The target is the co-chaperone DjlA N-terminal domain-containing protein from Alphaproteobacteria.

Target sequence: MLEGLRQFIADVVSPHETPAFDDNGYQLAATALLIHVISLDGEPSEAERRKLHSLIELRFGLDHGAADRLIAQAMLAEGEAVDLYRFTSVIMREVNEAGRLRIVEMMWELVYADGKVTEFEDNVVWRASELLGISTRDRVDLKHRVADRRQGNPA

Starting minibinder: SEEELKRELRRALRKLVQAIDLYHWRVAQIREELEEEIEEEGAGEEEEEEAEEEAEEEIERFRRIFLRIRGRYLRRIAELIRALLA

This is the structural model for those sequences.
Amino acid sequence: MLEGLRQFIADVVSPHETPAFDDNGYQLAATALLIHVISLDGEPSEAERRKLHSLIELRFGLDHGAADRLIAQAMLAEGEAVDLYRFTSVIMREVNEAGRLRIVEMMWELVYADGKVTEFEDNVVWRASELLGISTRDRVDLKHRVADRRQGNPA
Amino acid sequence: SEEELKRELRRALRKLVQAIDLYHWRVAQIREELEEEIEEEGAGEEEEEEAEEEAEEEIERFRRIFLRIRGRYLRRIAELIRALLA
């Protein structure tokens, strides 16, 4: 009985070969990271869910249906991952620095959707940014630019 | 269904592990920043003690946030286990 429970927990939390899920591109990995950022401290708010969808449409140039399918696939991938490395390794391999900066910018836009970033969300974005090879200065600059846009600093 | 409950349980367990990993990563980051501050030239004994106190306060604040999130996941996991055993 205890042996069966131990094995179940080990199977769930241990790194292992990729299950039947297939990571076919940076857009899926980036979307899974974005979902992770807003879901680690609880269920995403409606505002965060809507912002995610609009960001995917706008930044990836996808229509509503394609974005919906990508997000559904990314939700499954994020739910099956035991760590972020699967997603960040794909992005590091396939996306240049400018693209990785845009992904981090999307993370800040997403967590600011409710108007305030929790300390837990802040640290999730910082860790993800570090894994994406983004300098500390660029992380700070991006956060400030997104916060300023959010506060309505008109040109 | 039972399969949906098992899927939710797996997800909750994985989220808990990732939250634990984030906590340890943040604590390590704060300690590394403290070591860098102490290595700066000109730091006196009083400045080192103040830096250590600030780092400990930051760790404690983040620990309280993490424990709240951990508690939420543990309660969800317990609910799912009870539902599977019913």
């Amino acid at each position: 009985m205890l042996e069966g429970l131990r094995q179940f927990i080990a199977d769930v939390v241990s790194p292992h070969e990729t299950p039947a899920f297939d990571d076919n591109g940076y857009q899926l990995a980036a979307t899974a990271l974005l979902i992770h950022v807003i879901s680690l401290d609880g269920e995403p708010s409606e505002a965060e869910r809507r912002k995610l969808h609009s960001l995917i449409e706008l930044r990836f140039g996808l229509d509503h249906g394609a974005a919906d399918r990508l997000i559904a696939q990314a939700m499954l991938a994020e739910g099956e991952a035991v760590d972020l490395y699967r997603f960040t390794s794909v992005i590091m391999r396939e996306v240049n620095e400018a693209g990785r900066l845009r992904i981090v910018e999307m993370m800040w836009e997403l967590v600011y959707a409710d108007g305030k970033v929790t300390e837990f969300e802040d640290n999730v974005v910082w860790r993800a940014s570090e894994l994406l090879g983004i300098s500390t200065r660029d992380r700070v600059d991006l956060k400030h630019r997104v916060a300023d846009r959010r506060q309505g600093n008109p040109a | 269904s039972e399969e949906e409950l098992k899927r939710e349980l797996r997800r909750a367990l994985r989220k808990l592990v990732q939250a634990i990993d984030l906590y340890h990563w943040r604590v390590a980051q704060i300690r590394e920043e403290l070591e860098e501050e102490i290595e700066e030239e000109g730091a006196g004994e009083e400045e080192e003690e103040e830096a250590e106190e600030e780092a400990e306060e930051e760790i404690e604040r983040f620990r309280r946030i993490f424990l709240r999130i951990r508690g939420r996941y543990l309660r969800r996991i317990a609910e799912l286990i009870r539902a599977l055993l019913a």

Nothing here is measured in a lab: the structures are computed, and each effect is called from a structure prediction model's interface score.

Tyr73 sits on the binder's second helix, where its side chain hydrogen-bonds to the backbone of the target's Ser39 and Leu40 and its ring rests against Leu40. What happens with Y73N, which puts a short amide there? The variant is inferior by the score, and the starting design remains the current lead. Asn73 only grazes the target's Leu40, and both hydrogen bonds are gone. The likely reason is size: asparagine is too small to replace the lost contact.

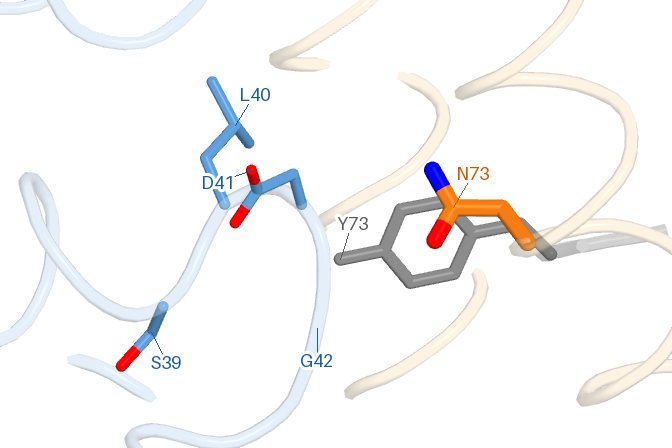
Close-up of Y73N, with the old side chain in gray, the new one in orange and the target's Ser39, Leu40, Asp41 and Gly42 in blue. Here and below, any dashes link polar atoms that lie close in one sampled model; only those that persist from model to model count as bonds in the text.

Can four side chains on both helices change at once, as L22I + R61N + F62L + I69A? In the current lead, Leu22 on the first helix touches the target's Phe120, Asn123, Val124 and Arg127. On the second helix, Arg61 forms a salt bridge with Glu119, Phe62 lies against Glu119, Phe120 and Asn123, and Ile69 meets Asp41 and Phe120. The predicted loss is large, and the lead stands. The model no longer places the binder with confidence, so there are no new contacts to read, and the harm can't be assigned to any one change.

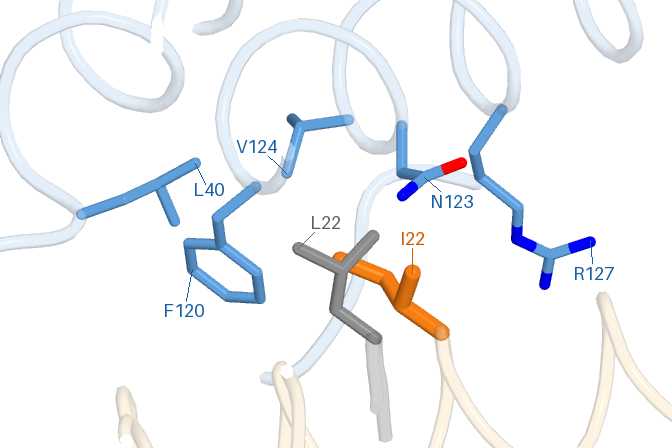
Close-up of L22I beside the target's Leu40, Phe120, Asn123, Val124 and Arg127.

Arg14, on the first helix, hydrogen-bonds to the backbone of the target's Val12 and Gly79 and lies along Val12, Glu80 and Val82. Does R14Y, trading a charge for an aromatic ring, matter? It is predicted to be harmless, with no real change in score, and the lead is kept. Tyr14 gives up the hydrogen bonds but rests on the target's Ile9, Glu80, Ala81 and Val82, while the binder's Arg10 gains a salt bridge with Glu80. The new contacts probably make up for the old.

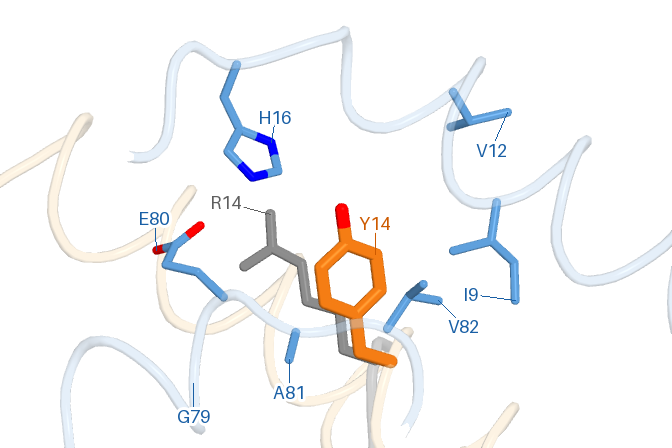
Close-up of R14Y with the target's Ile9, Val12, His16, Gly79, Glu80, Ala81 and Val82.

Further along that helix, Trp25 covers the target's Trp126 and Arg127 and hydrogen-bonds to Glu130. How does W25Q fare, with a smaller, polar side chain? By the score this variant is inferior, and the lead doesn't change. Gln25 still touches and hydrogen-bonds to the target's Arg127, but its contact with Trp126 is lost. One new hydrogen bond probably can't repay the loss of a broad aromatic surface.

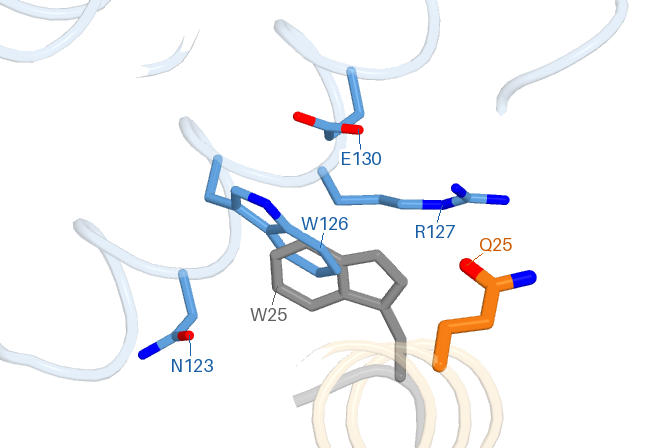
Close-up of W25Q with the target's Asn123, Trp126, Arg127 and Glu130.

What of Q18S + L22M + R26Q + I69N? Gln18 touches the target's His36, Val82 and Asp83 and hydrogen-bonds to the backbone of Ala81; Arg26 contacts and hydrogen-bonds to Asn123; Leu22 and Ile69 share Phe120. Together the changes are predicted to be very harmful, and the lead stays put. Again the model finds no dependable placement. Asparagine does put a polar group where Ile69 was greasy, but nothing here separates its effect from the other three.

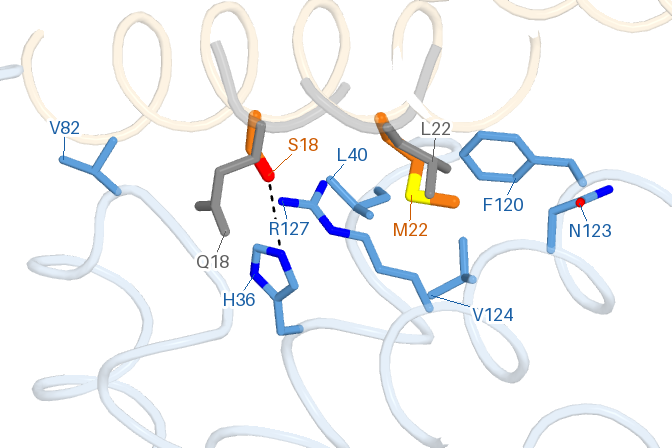
Close-up of L22M and Q18S with the target's His36, Leu40, Val82, Phe120, Asn123, Val124 and Arg127.

Ile30, on the first helix, has no steady contact with the target. Does I30S, greasy to polar, register at all? There is a predicted gain, and this variant becomes the current lead. Ser30 doesn't touch the target either. Elsewhere, the binder's Gln18 picks up hydrogen bonds to the target's His36 and the backbone of Val82, while Trp25 loses its hydrogen bond to Glu130. The contacts don't clearly explain the improvement.

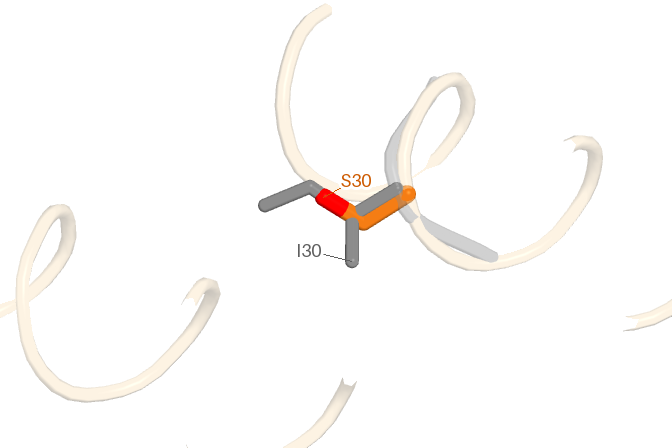
Close-up of I30S, with no target residue close enough to be drawn.

Arg26 now hydrogen-bonds to the target's Asn123 and lies against Asn123 and Trp126. Can R26V, shorter and uncharged, stand in for it? The score hardly moves, so the change is predicted to be harmless and isn't carried forward. Val26 keeps its contact with Asn123, and the binder's Glu33 now reaches Trp126. The arginine's charge seems dispensable here.

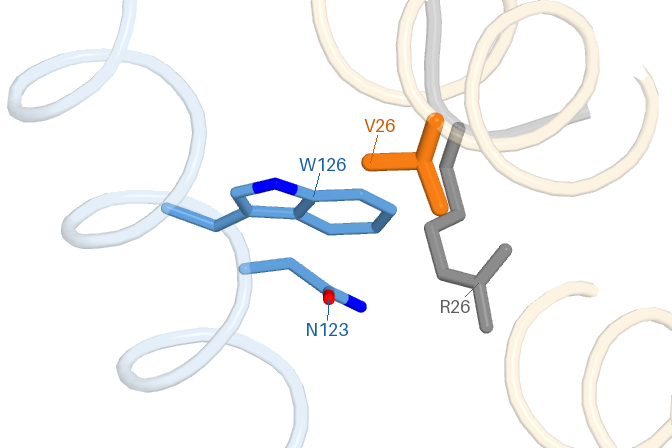
Close-up of R26V with the target's Asn123 and Trp126.

Next comes L13M + L22A + R26Y + I69T. Leu13 rests on the target's Phe8 and Val12, and the other three hold the contacts already described around Phe120, Asn123 and Trp126. Is the interface tolerant of this set? No: the predicted loss is large, and the lead is retained. With no reliable placement, the contacts can't say which change does the damage, though L22A removes much of a greasy side chain.

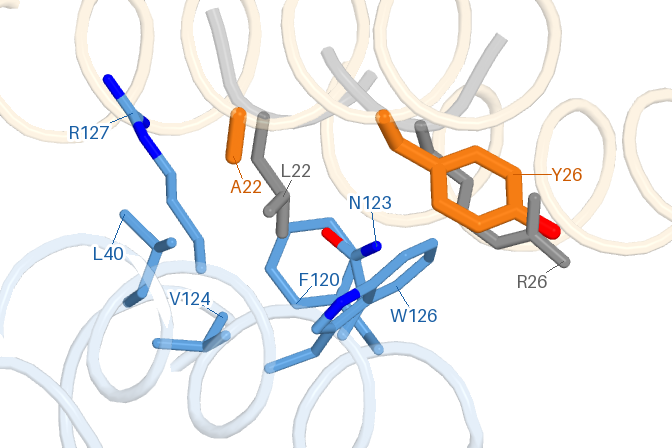
Close-up of L22A and R26Y with the target's Leu40, Phe120, Asn123, Val124, Trp126 and Arg127.

Now consider A19V + R26V + S30A + I69V. Ala19 only just reaches the target's Leu40 and Phe120, Ser30 touches nothing steadily, and Ile69 lies against Asp41 and Phe120. Do three greasy swaps and a small one add up to anything? The variant scores level with the lead, which is unchanged. Val19 rests more firmly on Leu40, Val26 keeps Asn123, and Val69 keeps both of its partners. Gln18 loses its hydrogen bond to the backbone of Val82.

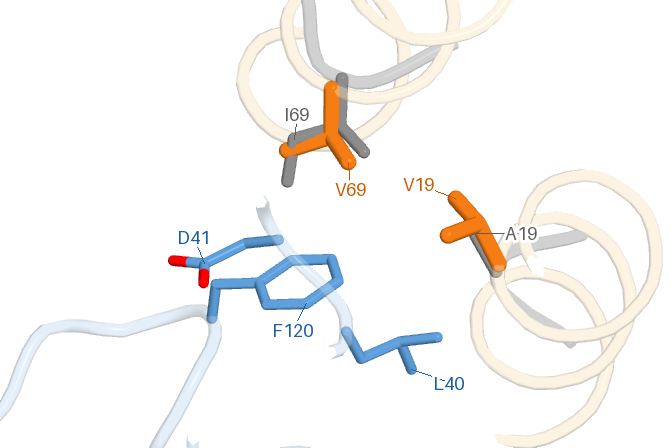
Close-up of I69V and A19V with the target's Leu40, Asp41 and Phe120.

What does I69V do alone, one carbon shorter against the target's Asp41 and Phe120? It makes no predicted difference, and the lead carries on as before. Val69 touches the same two residues, which suggests that a slightly smaller greasy side chain is enough.

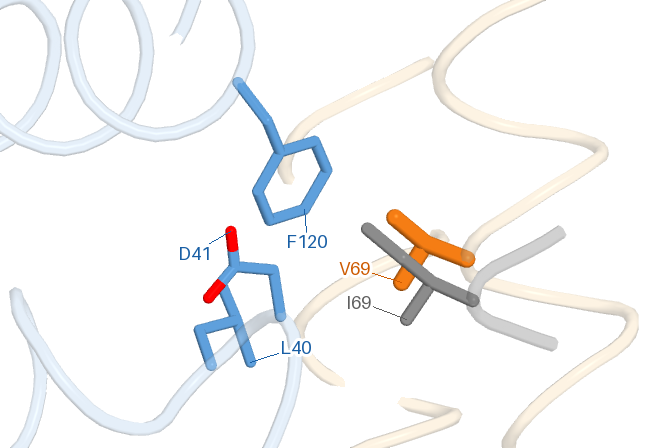
Close-up of I69V with the target's Leu40, Asp41 and Phe120.

How about K15R + Q29K + I65A + I69V? Lys15 hydrogen-bonds to the target's Ser39 and pairs with Glu78, Gln29 touches Trp126, and Ile65 lies against Glu119 and Phe120. The set is predicted to be harmless, but brings no gain, so it is set aside. Arg15 keeps the salt bridge with Glu78, as its positive charge would allow, and Lys29 adds one with Glu130. Ala65 keeps Glu119 but loses Phe120. Any small gains and losses among the four remain hidden.

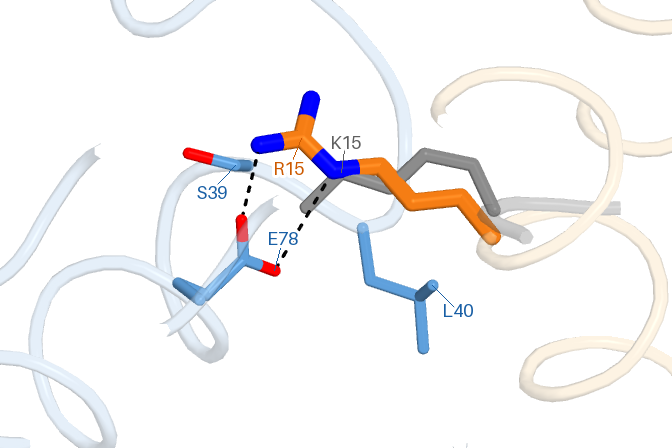
Close-up of K15R with the target's Ser39, Leu40 and Glu78.

Asp21 just brushes the target's Arg127. Would D21N, which removes a negative charge, be felt? The score stays about level, and so does the lead. Asn21 makes only a faint contact with the target's Val82, so there is little at this position to win or lose.

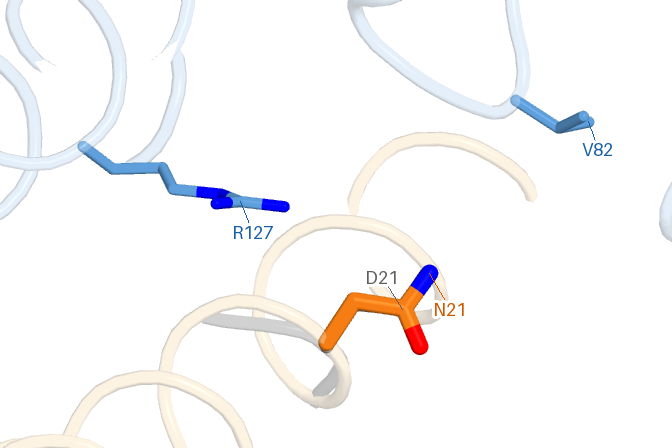
Close-up of D21N with the target's Val82 and Arg127.

Back at Tyr73, which in this lead hydrogen-bonds to the backbone of the target's Leu40, can Y73M do the job with a flexible, greasy chain? It is predicted to be neutral, and the lead remains. Met73 lies against Leu40, though the binder's Lys15 loses its salt bridge with Glu78. Unlike asparagine, methionine is long and greasy enough to keep Leu40 covered, which may be why it is tolerated.

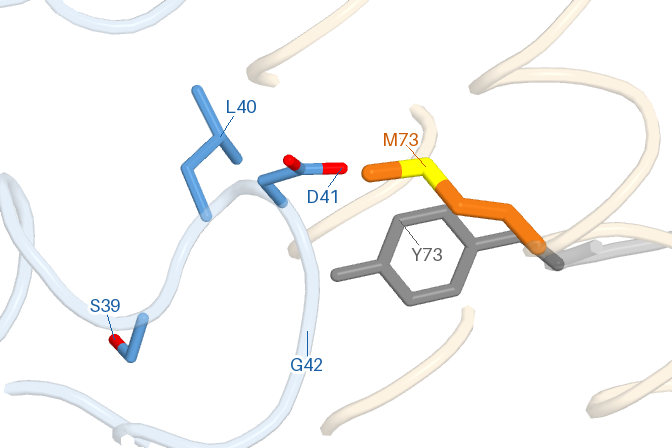
Close-up of Y73M with the target's Ser39, Leu40, Asp41 and Gly42.

Suppose three charged residues go and the tyrosine loses its hydroxyl: R10Q + R26M + R61M + Y73F. Arg10 touches the target's Phe8 and Val12, and Arg61 pairs with Glu119. The result is far inferior by the score, and the lead is untouched. The predicted placement falls apart. Three positive charges vanish together, one of them from a salt bridge, but the blame can't be divided.

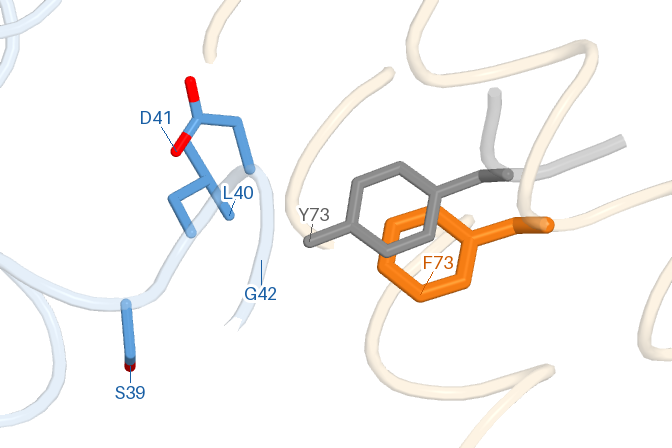
Close-up of Y73F with the target's Ser39, Leu40, Asp41 and Gly42.

And L13F + K15E + I69L + Y73L? These positions meet the target's Phe8 and Val12, Ser39 and Glu78, Asp41 and Phe120, and Leu40 in turn. The variant is predicted to be very harmful, and the lead holds. No trustworthy contacts survive. K15E would swap an attraction to the target's Glu78 for a repulsion, a plausible contributor that isn't tested alone.

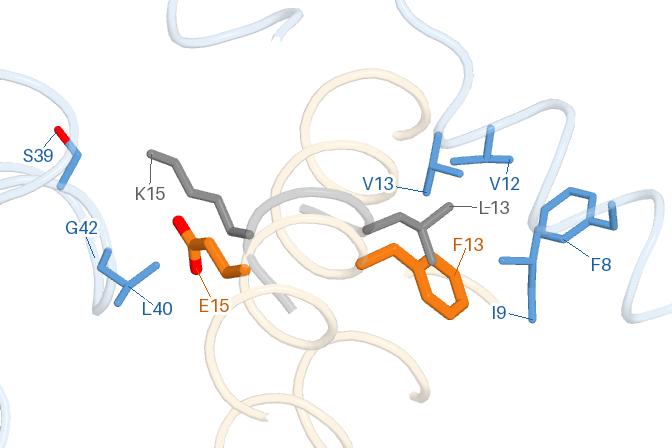
Close-up of L13F and K15E with the target's Phe8, Ile9, Val12, Val13, Ser39, Leu40 and Gly42.

What if two aromatic residues grow larger, as R26V + Q29K + F62W + Y73W? Phe62 lies against the target's Phe120 and Asn123, and Tyr73 holds the backbone of Leu40. This variant is superior by the score and becomes the current lead. Trp62 keeps both contacts; Trp73 keeps the hydrogen bond and also covers Leu40 and Gly42. Lys29 still touches Trp126, and Val26 still touches Asn123. The wider aromatic surface at 73 may help, but the four changes share the credit.

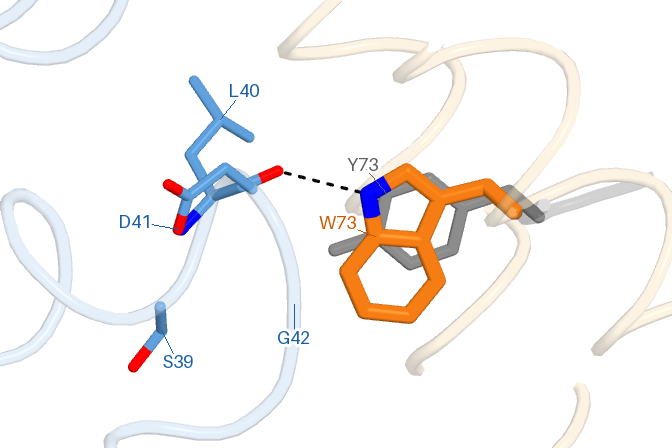
Close-up of Y73W with the target's Ser39, Leu40, Asp41 and Gly42.

Finally, does the first helix need its exact basic residues, or will K6R + R10M + R11K + R14M do? Lys6 scarcely meets the target's Phe8, Arg10 touches Phe8 and Val12, Arg11 touches Gly79, and Arg14 hydrogen-bonds to the backbone of Asp11, Val12 and Gly79. The score is about the same, so the lead is not replaced. Met14 rests on Glu80, Ala81 and Val82, and Lys11 keeps Gly79, but Met10 nearly loses touch and the binder's Leu9 and Leu13 let go of Phe8. Why these losses cost so little isn't clear from the contacts.

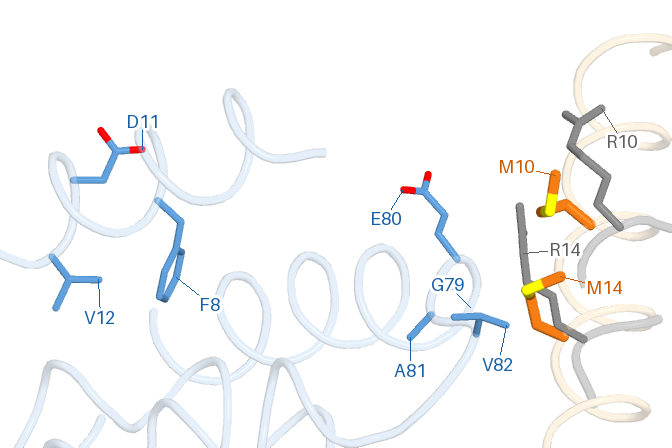
Close-up of R14M and R10M with the target's Phe8, Asp11, Val12, Gly79, Glu80, Ala81 and Val82.

The best design overall is therefore the lead carrying I30S + R26V + Q29K + F62W + Y73W, with a large predicted gain over the start.

Final design: SEEELKRELRRALRKLVQAIDLYHWVVAKSREELEEEIEEEGAGEEEEEEAEEEAEEEIERWRRIFLRIRGRWLRRIAELIRALLA

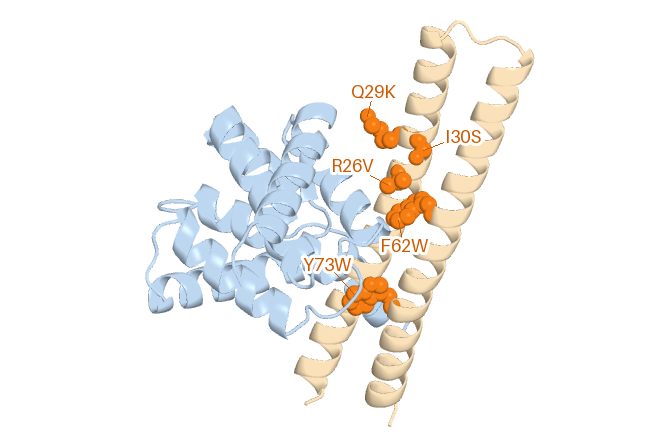
The whole final complex, with the target in pale blue, the binder in pale orange and the side chains that differ from the start as orange spheres.

What, then, do the predictions favor against this target? At position 73, a side chain big enough to cover the target's Leu40: asparagine alone is harmful, methionine alone is harmless, and tryptophan appears in a winning set. Phenylalanine and leucine occur there only in failing sets, so they remain unjudged. At position 25, keep the broad aromatic surface of tryptophan against Trp126 and Arg127.

Around the target's Phe120, the predictions suit greasy side chains at 22, 62 and 69. Valine serves as well as isoleucine at 69; tryptophan at 62 belongs to the winning set. Leu22 is best left alone, since every set that alters it fails, though it is never tested by itself. At 15, a positive charge suits the target's Glu78, and glutamate is a poor bet. Arg61 facing Glu119 deserves similar caution, because both sets that remove it fail.

Other places are more forgiving. Position 14 accepts tyrosine alone and methionine within a neutral set, and position 26 accepts valine. Position 30 shows that a residue without target contacts can still shift the score. Above all, avoid changing several contact residues at once: it can cost the whole predicted placement and hide which change is responsible.